# Mutating an antibody against a tautomerase-like domain

The surface covered by this antibody Fv was a helix, its flanking loops and a neighbouring strand of a 4-oxalocrotonate tautomerase-like domain-containing protein. All structures and effects on binding described here came from computation, not experiment.

Target: MTNRVSIEIHPIEGRHSVAQKSEFMKRATEAVVKILNCSAEEVVVSIIEYRPENVSRAGTPFTERG

Starting antibody: VH: QVQLLQSGAELVRPGASVTLSCKASGYTFTIYVFHWVKQTPVRGLDWIGAFIVIINKDASNQKVKGRAILTADKSSSTAYMELRSLTSEDSAVYYCTREELGGALWVWGTGTTVTVSS VL: DVLMTQTPLSLPVSLGGQASISCRSSQSLLDSYGDNDLEWYLQKPGQSPKLLIYKVSNRASGVPDRFSGSGSGTDFTLKISRVETEDLGVYYCFQNWQSPFTFGGGTKLEIK

Co-folded model of the target and the binder:
């Protein structure tokens, strides 16, 4: 059993700046540390971006939906 | 313009359980933490616990000793608190409030009054 | 648990006067990022609590500049200049440095 806390989000590429993603990862870590009383080293935050052409809803890729 | 809509007043008997709900509105996507706060005239505000939606984990005050069960439904943006084994000391107004991840408690619900009486 | 001790419990003031509310924590609220995790809330009669100040001295959106917070470590102060009727209610300090998070006992601000 590990003490690692993992947060994973899957946004569409191009919708968020580098600064926005960095701020999110920092704030997510702070919240978990304070609420769960764990160390920051136990928190892993991953942002996994998808190209719009590689994701679809109702069979329509996000590039075609706008 | 996020609003927190809390469930209505509850009148319950000692030993029973109650489930309070807290629905967020006015947003499309967010990462959030729901907090629950108890208020009585004598003791003021008491933090009960928090639920971190994205990781499905909670922490609660030892004062509730495992009687409080915090959950949320991400698809409906609704947080729940079940409070079990009620006594008269649980009679209070219960607020939900939402933390924008890593932030302060900017948005509060209107509160739910729970009255425990025989 | 971090104990938050708030004084005074009741604070009568004249309209246009000044108010000062003290909050002391049993442990330092200084986090690893260099911020003190101390907030102030106002609950007006019949209303839910409302955030006034976060991280000691940052006013929440819409809070007038006559509200100011200061302090560090274990000793914190909220000051209100030129008190108005809409400032009446109960003020709470709150630590979110480490769970369980805790409120002070409250200070009721009222007009003499």
């Amino acid at each position: 059993m590990t003490n690692r806390v993992s947060i994973e989000i899957h946004p569409i590429e191009g919708r968020h700046s580098v600064a926005q993603k960095s701020e999110f990862m920092k704030r997510a870590t702070e919240a978990v540390v304070k609420i769960l009383n764990c160390s920051a080293e136990e928190v892993v935050v991953s942002i996994i971006e998808y190209r719009p052409e590689n994701v679809s809803r109702a069979g329509t890729p996000f590039t075609e939906r706008g | 313009q996020v609003q927190l809509l809390q469930s209505g007043a509850e009148l319950v008997r000692p030993g029973a359980s109650v489930t309070l709900s807290c629905k967020a509105s006015g947003y499309t996507f967010t990462i959030y933490v729901f907090h629950w706060v108890k208020q009585t005239p004598v003791r003021g505000l008491d933090w009960i616990g928090a639920f971190i939606v994205i990781i499905n984990k909670d922490a609660s005050n030892q004062k509730v000793k495992g009687r409080a069960i915090l959950t949320a439904d991400k698809s409906s943006s609704t947080a729940y608190m079940e409070l079990r084994s009620l006594t008269s000391e649980d009679s209070a107004v219960y607020y939900c409030t939402r933390e924008e991840l890593g932030g302060a408690l900017w948005v509060w619900g209107t509160g739910t009054t729970v009255t425990v009486s025989s | 648990d971090v104990l938050m001790t708030q004084t005074p419990l009741s604070l009568p003031v004249s309209l246009g006067g000044q108010a000062s509310i003290s909050c002391r924590s049993s442990q330092s609220l200084l986090d690893s990022y260099g911020d003190n995790d101390l907030e102030w809330y106002l609950q007006k009669p019949g209303q839910s609590p409302k955030l006034l100040i976060y991280k000691v001295s940052n006013r929440a959106s819409g809070v007038p500049d006559r509200f100011s917070g200061s302090g560090s470590g274990t000793d914190f102060t909220l000051k209100i200049s030129r008190v108005e009727t809409e400032d009446l209610g109960v003020y709470y300090c709150f630590q979110n440095w480490q769970s369980p998070f805790t409120f002070g006992g409250g200070t009721k601000l009222e007009i003499k």

Numbering is sequential along each chain. Antibody residues are labelled heavy or light, and unlabelled ones belong to the target. Each mutant was made from, and compared with, the best design so far.

## Alanine in place of heavy Val33, aspartate in place of heavy Glu99, threonine in place of light Ser99

Heavy Val33 packed against Ile35, which heavy Glu99 grazed. Light Ser99 hydrogen-bonded with Lys34, Ile35 and Asn37. The mutant ranked far lower. Alanine barely reached Ile35, and threonine made none of serine's hydrogen bonds, so the grip on the helix end probably loosened.

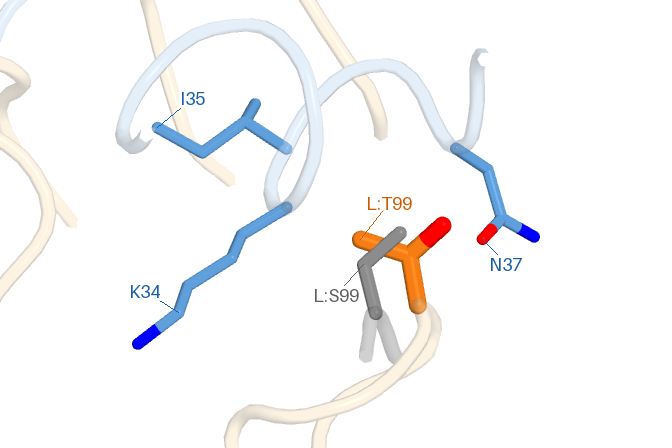
Threonine in place of light Ser99 near Lys34, Ile35 and Asn37, with the old side chain gray, the new orange and the target blue. The close-ups each come from a single predicted structure, whose polar contacts are dashed; the text goes by what most predictions agree on, which may be fewer bonds.

## Isoleucine in place of heavy Val33, aspartate in place of light Tyr33

Heavy Val33 lay against Ile35, and light Tyr33 against Lys26 and Glu30. The predicted effect was neutral. Isoleucine kept the contact, while aspartate's new salt bridge with Lys26 may have been offset by repulsion from Glu30.

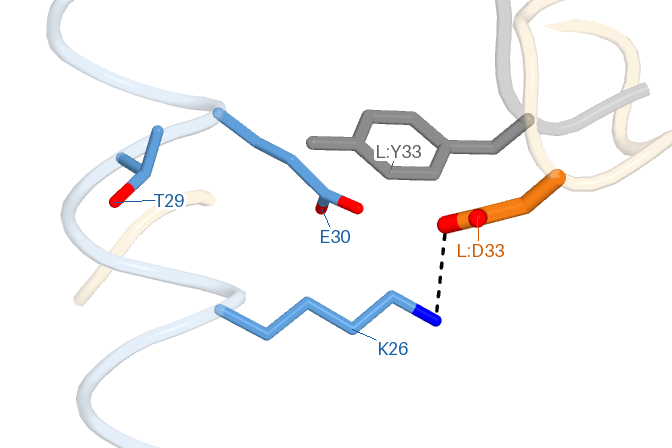
Aspartate in place of light Tyr33, near Lys26 and Glu30.

## Valine in place of heavy Ile31 and Leu101, aspartate in place of light Ser99

Heavy Ile31 skimmed Phe24, heavy Leu101 covered Phe24, Arg27 and Ala28, and light Ser99 held the helix end. This mutant underperformed in silico. Heavy Val31 took over leucine's patch, but aspartate made no lasting contact, perhaps because a charge fitted poorly beside backbone carbonyls.

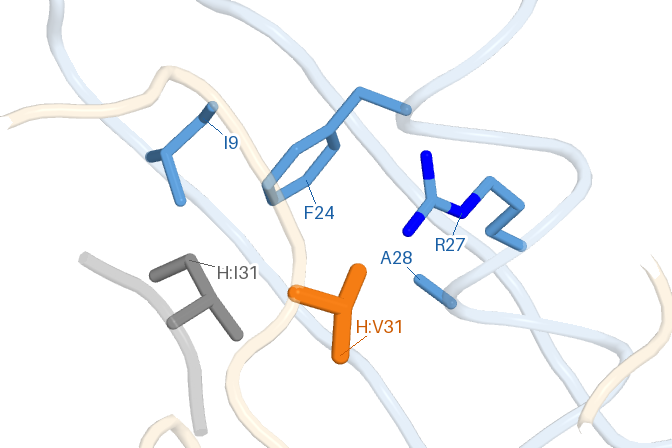
Valine in place of heavy Ile31, near Phe24, Arg27 and Ala28.

## Tyrosine in place of heavy Leu101, phenylalanine in place of light Tyr33

Heavy Leu101 rested on Phe24, Arg27 and Ala28, and light Tyr33 on Lys26 and Glu30. Predicted affinity was higher, making this the best design so far. Tyrosine only brushed Glu23, but phenylalanine, lacking a hydroxyl, settled against Thr29, Glu30, Val33 and Ala40. Heavy Phe29 also gained contact with Gln20 and Lys21. Broader packing probably helped, though neither mutation was tested alone.

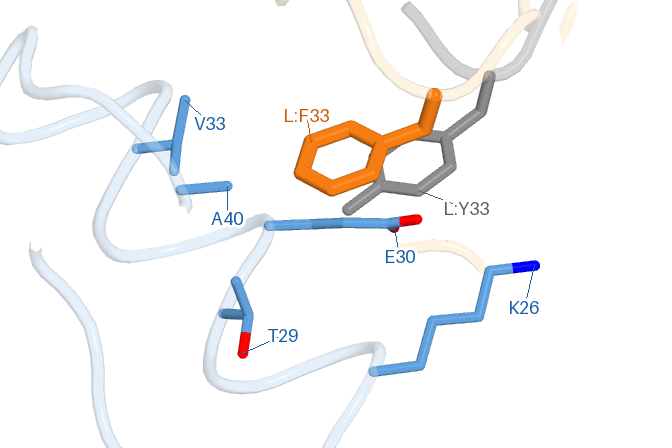
Phenylalanine in place of light Tyr33, near Thr29, Glu30, Val33 and Ala40.

## Asparagine in place of heavy Tyr32, serine in place of heavy Asp58, valine in place of light Trp97

Heavy Tyr32 had no stable contact, heavy Asp58 grazed Leu36, and light Trp97 grazed Lys34. The mutant was superior by the score, and all three mutations were carried forward. The replacements were just as peripheral, and although light Phe33 now reached Lys34, the contacts did not clearly explain the gain.

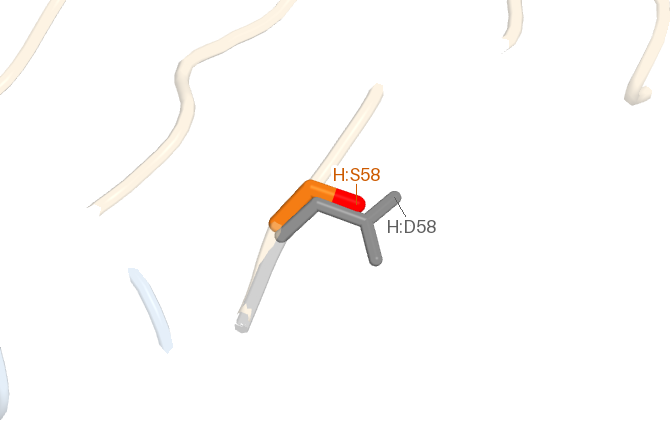
Serine in place of heavy Asp58, with no target residue close enough to draw.

## Glutamate in place of light Ser32, alanine in place of light Val56, arginine in place of light Gln98

Light Ser32 brushed Val33, light Gln98 brushed Lys34 and Asn37, and light Val56 stood clear. The ranking was about the same. Glutamate hydrogen-bonded to the Ala40 backbone, but such a bond at the rim may do little more than replace one to water.

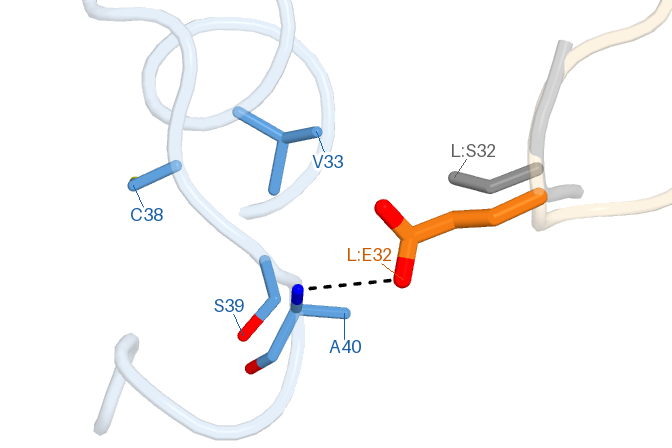
Glutamate in place of light Ser32, near Val33 and Ala40.

## Glutamate in place of light Ser32, arginine in place of light Gln98

Both original residues sat at the fringe, near Val33 and near Lys34 and Asn37 respectively. Predicted affinity hardly moved. Glutamate merely skimmed Val33 and Cys38, suggesting that its bond to Ala40 was unreliable.

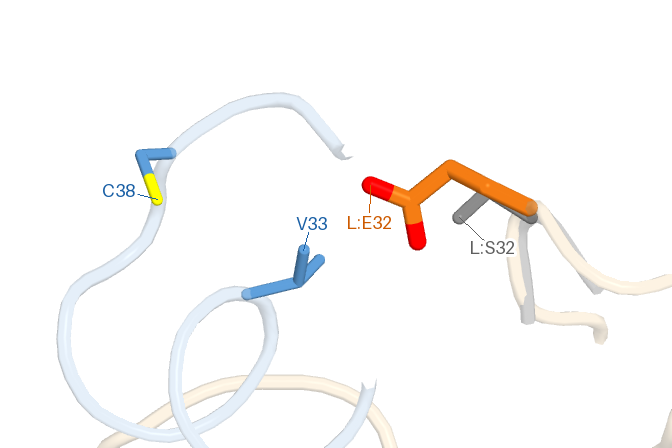
Glutamate in place of light Ser32, near Val33 and Cys38.

## Glutamate in place of light Ser32, asparagine in place of light Asp35, arginine in place of light Gln98

The same fringe pair was mutated along with light Asp35, which had no persistent contact. The mutant performed comparably in silico. The Ala40 bond returned, light Phe33 lost Lys34, and asparagine stayed clear. These rim positions seemed tolerant.

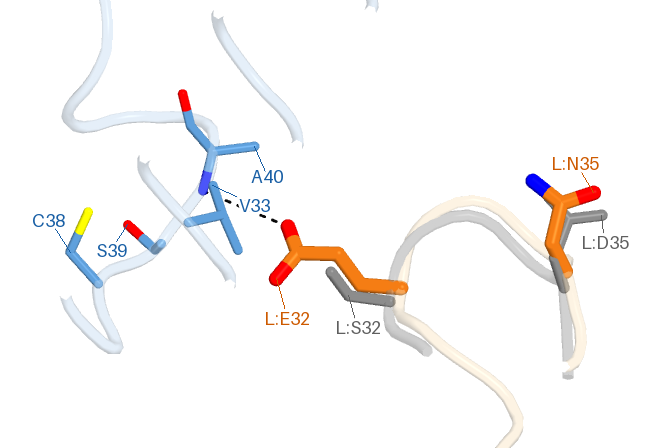
Glutamate and asparagine in place of light Ser32 and Asp35, near Val33 and Ala40.

## Valine in place of heavy Ala50, tyrosine in place of heavy Lys57, asparagine in place of heavy Tyr101

Heavy Ala50 met Ile35, heavy Lys57 met Leu36, and heavy Tyr101 by now packed against Glu23. The predicted effect was negative. Valine and tyrosine both touched Ile35 but may have crowded their neighbours, since heavy Val33 and Ala59 lost Ile35 and heavy Ile52 lost Leu36. Asparagine had no stable partner.

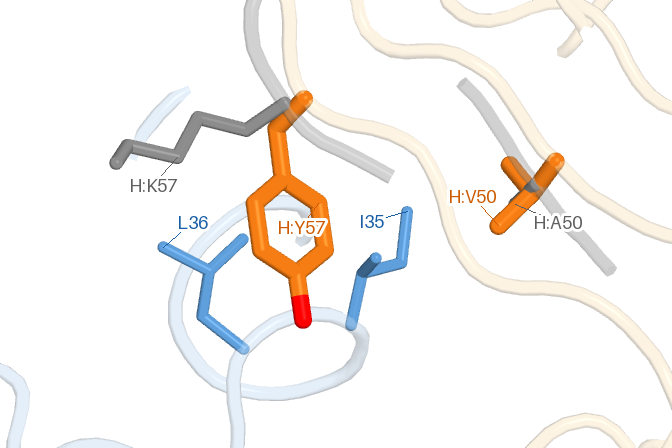
Valine and tyrosine in place of heavy Ala50 and Lys57, near Ile35 and Leu36.

## Leucine in place of heavy Phe29, asparagine in place of heavy Ile31, methionine in place of heavy Tyr101

Heavy Phe29 nestled among Ile9, His16, Gln20, Lys21 and Phe24. Heavy Ile31 covered Arg27 and Ala28, and heavy Tyr101 met Glu23. The mutant ranked lower. Methionine found Ala28, but leucine disengaged, asparagine only grazed Ile9, and heavy Glu99 lost a salt bridge with Arg27. Reduced hydrophobic burial was a likely cause.

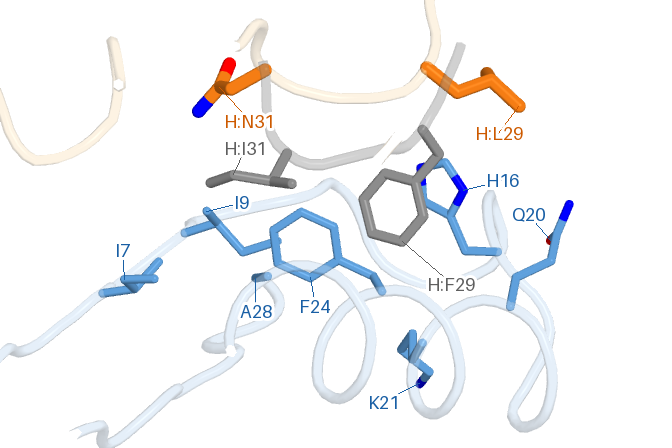
Leucine and asparagine in place of heavy Phe29 and Ile31, near Ile9, Phe24 and Ala28.

## Glutamine in place of heavy Tyr101, aspartate in place of light Asn96, methionine in place of light Phe101

Heavy Tyr101 touched Glu23, light Asn96 skimmed Lys34, and light Phe101 pressed on Lys34 and Ile35. The mutant was equivalent by the score. Methionine preserved both contacts, suggesting that a flexible hydrophobic side chain sufficed, while glutamine and aspartate barely engaged.

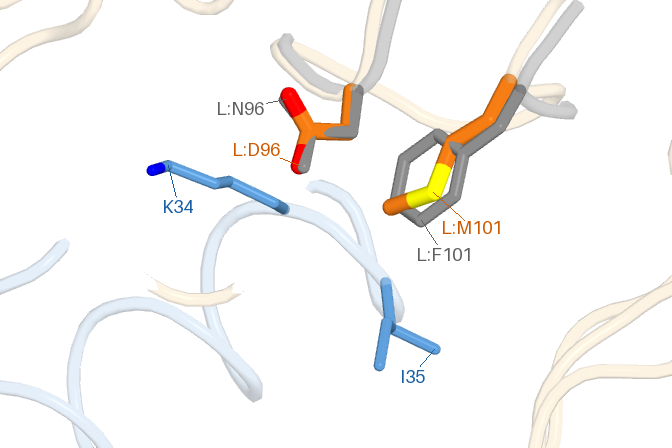
Aspartate and methionine in place of light Asn96 and Phe101, near Lys34 and Ile35.

## Leucine in place of light Asp37, threonine in place of light Val97

Light Asp37 formed a salt bridge with Lys34, which light Val97 brushed. Predicted affinity was essentially unchanged. Lys34 lost its bridges to light Asp37 and Asp31 but gained one to heavy Glu99, plus hydrogen bonds to heavy Gly103 and light Asn96. The new partners apparently compensated.

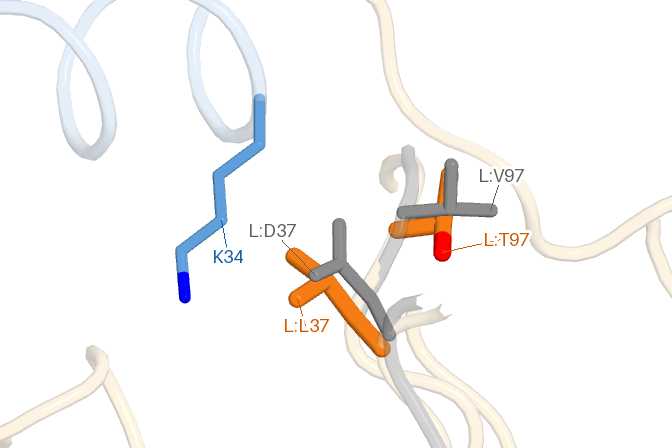
Leucine and threonine in place of light Asp37 and Val97, near Lys34.

## Leucine in place of heavy Phe29, valine in place of heavy Ile52, glutamate in place of heavy Ala59

Heavy Phe29 bridged strand and helix, heavy Ile52 covered Val32, Ile35 and Leu36, and heavy Ala59 met Ile35. Predicted affinity was much lower. Leucine retained only His16 and Phe24, valine only Ile35, and glutamate put a charge against Ile35. Both hydrophobic patches probably suffered.

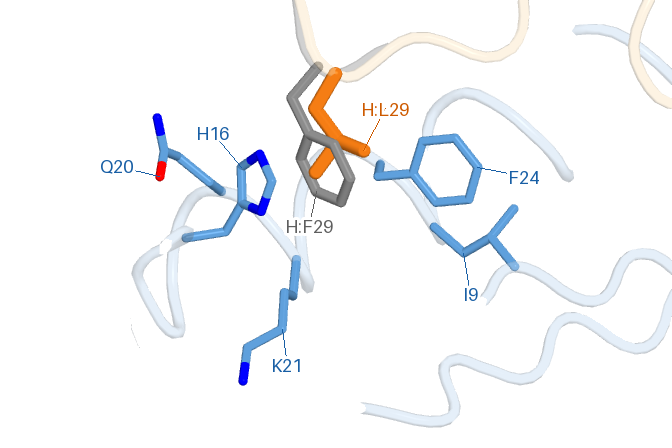
Leucine in place of heavy Phe29, near His16 and Phe24.

## Serine in place of heavy His35, leucine in place of heavy Gly102, glutamate in place of light Asp37

Heavy His35 grazed Ile35, heavy Gly102 grazed Arg27, and light Asp37 paired with Lys34. The mutant was inferior by the score. Glutamate kept the bridge and leucine reached Gln20 and Glu23, while serine lost contact and heavy Ile31 shifted from Arg27 to Phe24. The contacts offered no clear explanation.

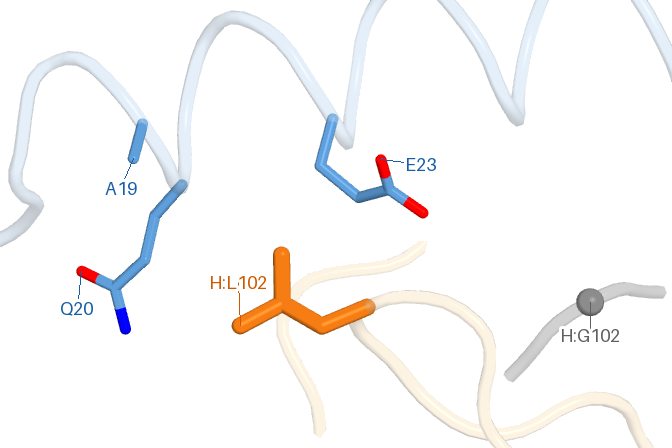
Leucine in place of heavy Gly102, near Gln20 and Glu23, with the old antibody overlaid on the new pose.

## Leucine in place of heavy Phe29, valine in place of heavy Ile54

Heavy Phe29 occupied the site around Phe24, and heavy Ile54 lay on Ile7. The mutant underperformed in silico. Leucine again held only His16 and Phe24, and valine scarcely reached the strand. Both were probably too small.

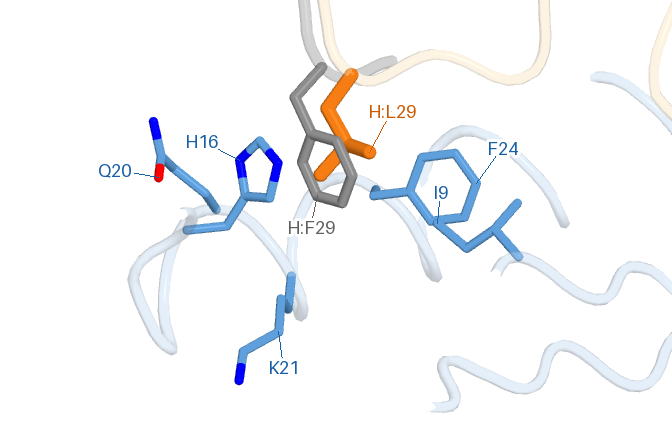
Leucine in place of heavy Phe29, near Ile9, His16 and Phe24.

## Leucine in place of heavy Ser58, histidine in place of light Phe33, tryptophan in place of light Phe101

Heavy Ser58 skimmed Leu36, light Phe33 spanned the helix from Thr29 to Lys34 and reached Ala40, and light Phe101 met Lys34 and Ile35. The ranking was lower. Leucine and tryptophan preserved their predecessors' contacts, but the more polar histidine only brushed Glu30, making it the likeliest cause.

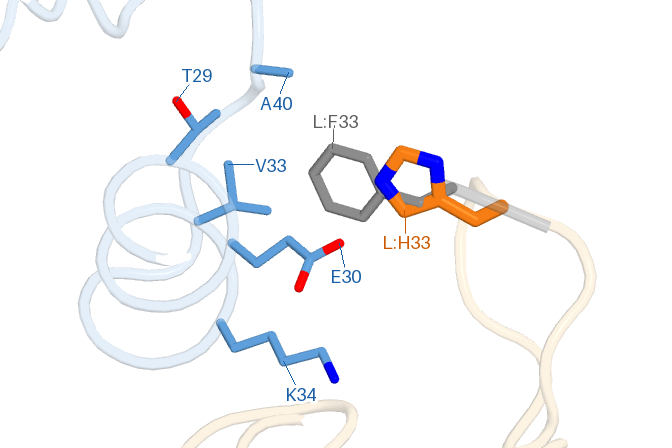
Histidine in place of light Phe33, near Thr29, Glu30, Val33, Lys34 and Ala40.

## Leucine in place of heavy Phe29, threonine in place of heavy Ile55, serine in place of light Asn96

Heavy Phe29 lay between Ile9 and the helix, heavy Ile55 covered Val5 and Ile7, and light Asn96 grazed Lys34. The predicted effect was negative. Leucine again covered less, threonine lost Val5, and Arg27 lost heavy Ile31 and Glu99. Thinner packing probably contributed.

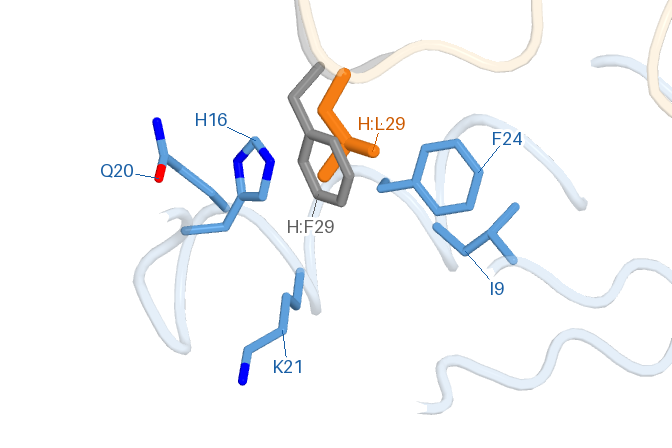
Leucine in place of heavy Phe29, near His16, Lys21 and Phe24.

## The best design and what the target wants

The best design overall carried asparagine, serine and tyrosine in place of heavy Tyr32, Asp58 and Leu101, and phenylalanine and valine in place of light Tyr33 and Trp97. It ranked higher than the start, with a confidently predicted interface.

Final antibody: VH: QVQLLQSGAELVRPGASVTLSCKASGYTFTINVFHWVKQTPVRGLDWIGAFIVIINKSASNQKVKGRAILTADKSSSTAYMELRSLTSEDSAVYYCTREEYGGALWVWGTGTTVTVSS VL: DVLMTQTPLSLPVSLGGQASISCRSSQSLLDSFGDNDLEWYLQKPGQSPKLLIYKVSNRASGVPDRFSGSGSGTDFTLKISRVETEDLGVYYCFQNVQSPFTFGGGTKLEIK

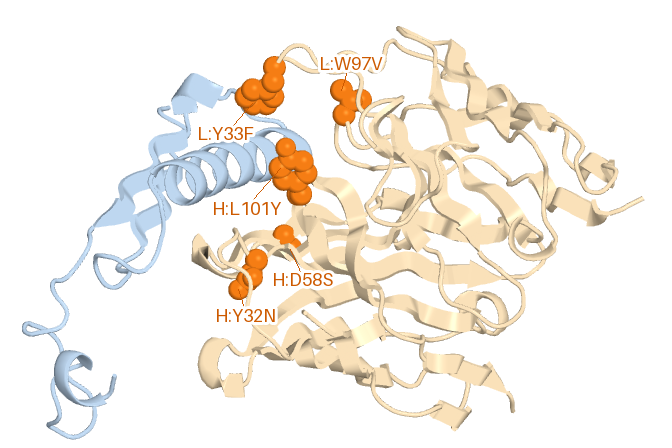
The final complex, with the target pale blue, the antibody pale orange and mutated side chains as orange spheres.

The predictions favored hydrophobic cover of the helix and strand: phenylalanine at heavy 29 beside Phe24, isoleucines at heavy 54 and 55 over Ile7, and phenylalanine at light 33 against Val33. Around Ile35 they favored a snug cluster of heavy Val33, Ala50, Ile52 and Ala59, with phenylalanine or methionine at light 101. They also favored serine at light 99 for hydrogen bonds at the helix end, and acidic partners for Lys34 and Arg27.

Because mutations came in groups, these preferences remain inferences. The predictions argued against shrinking the hydrophobic anchors or making them polar, replacing light Ser99, and bringing glutamate or several larger side chains against Ile35.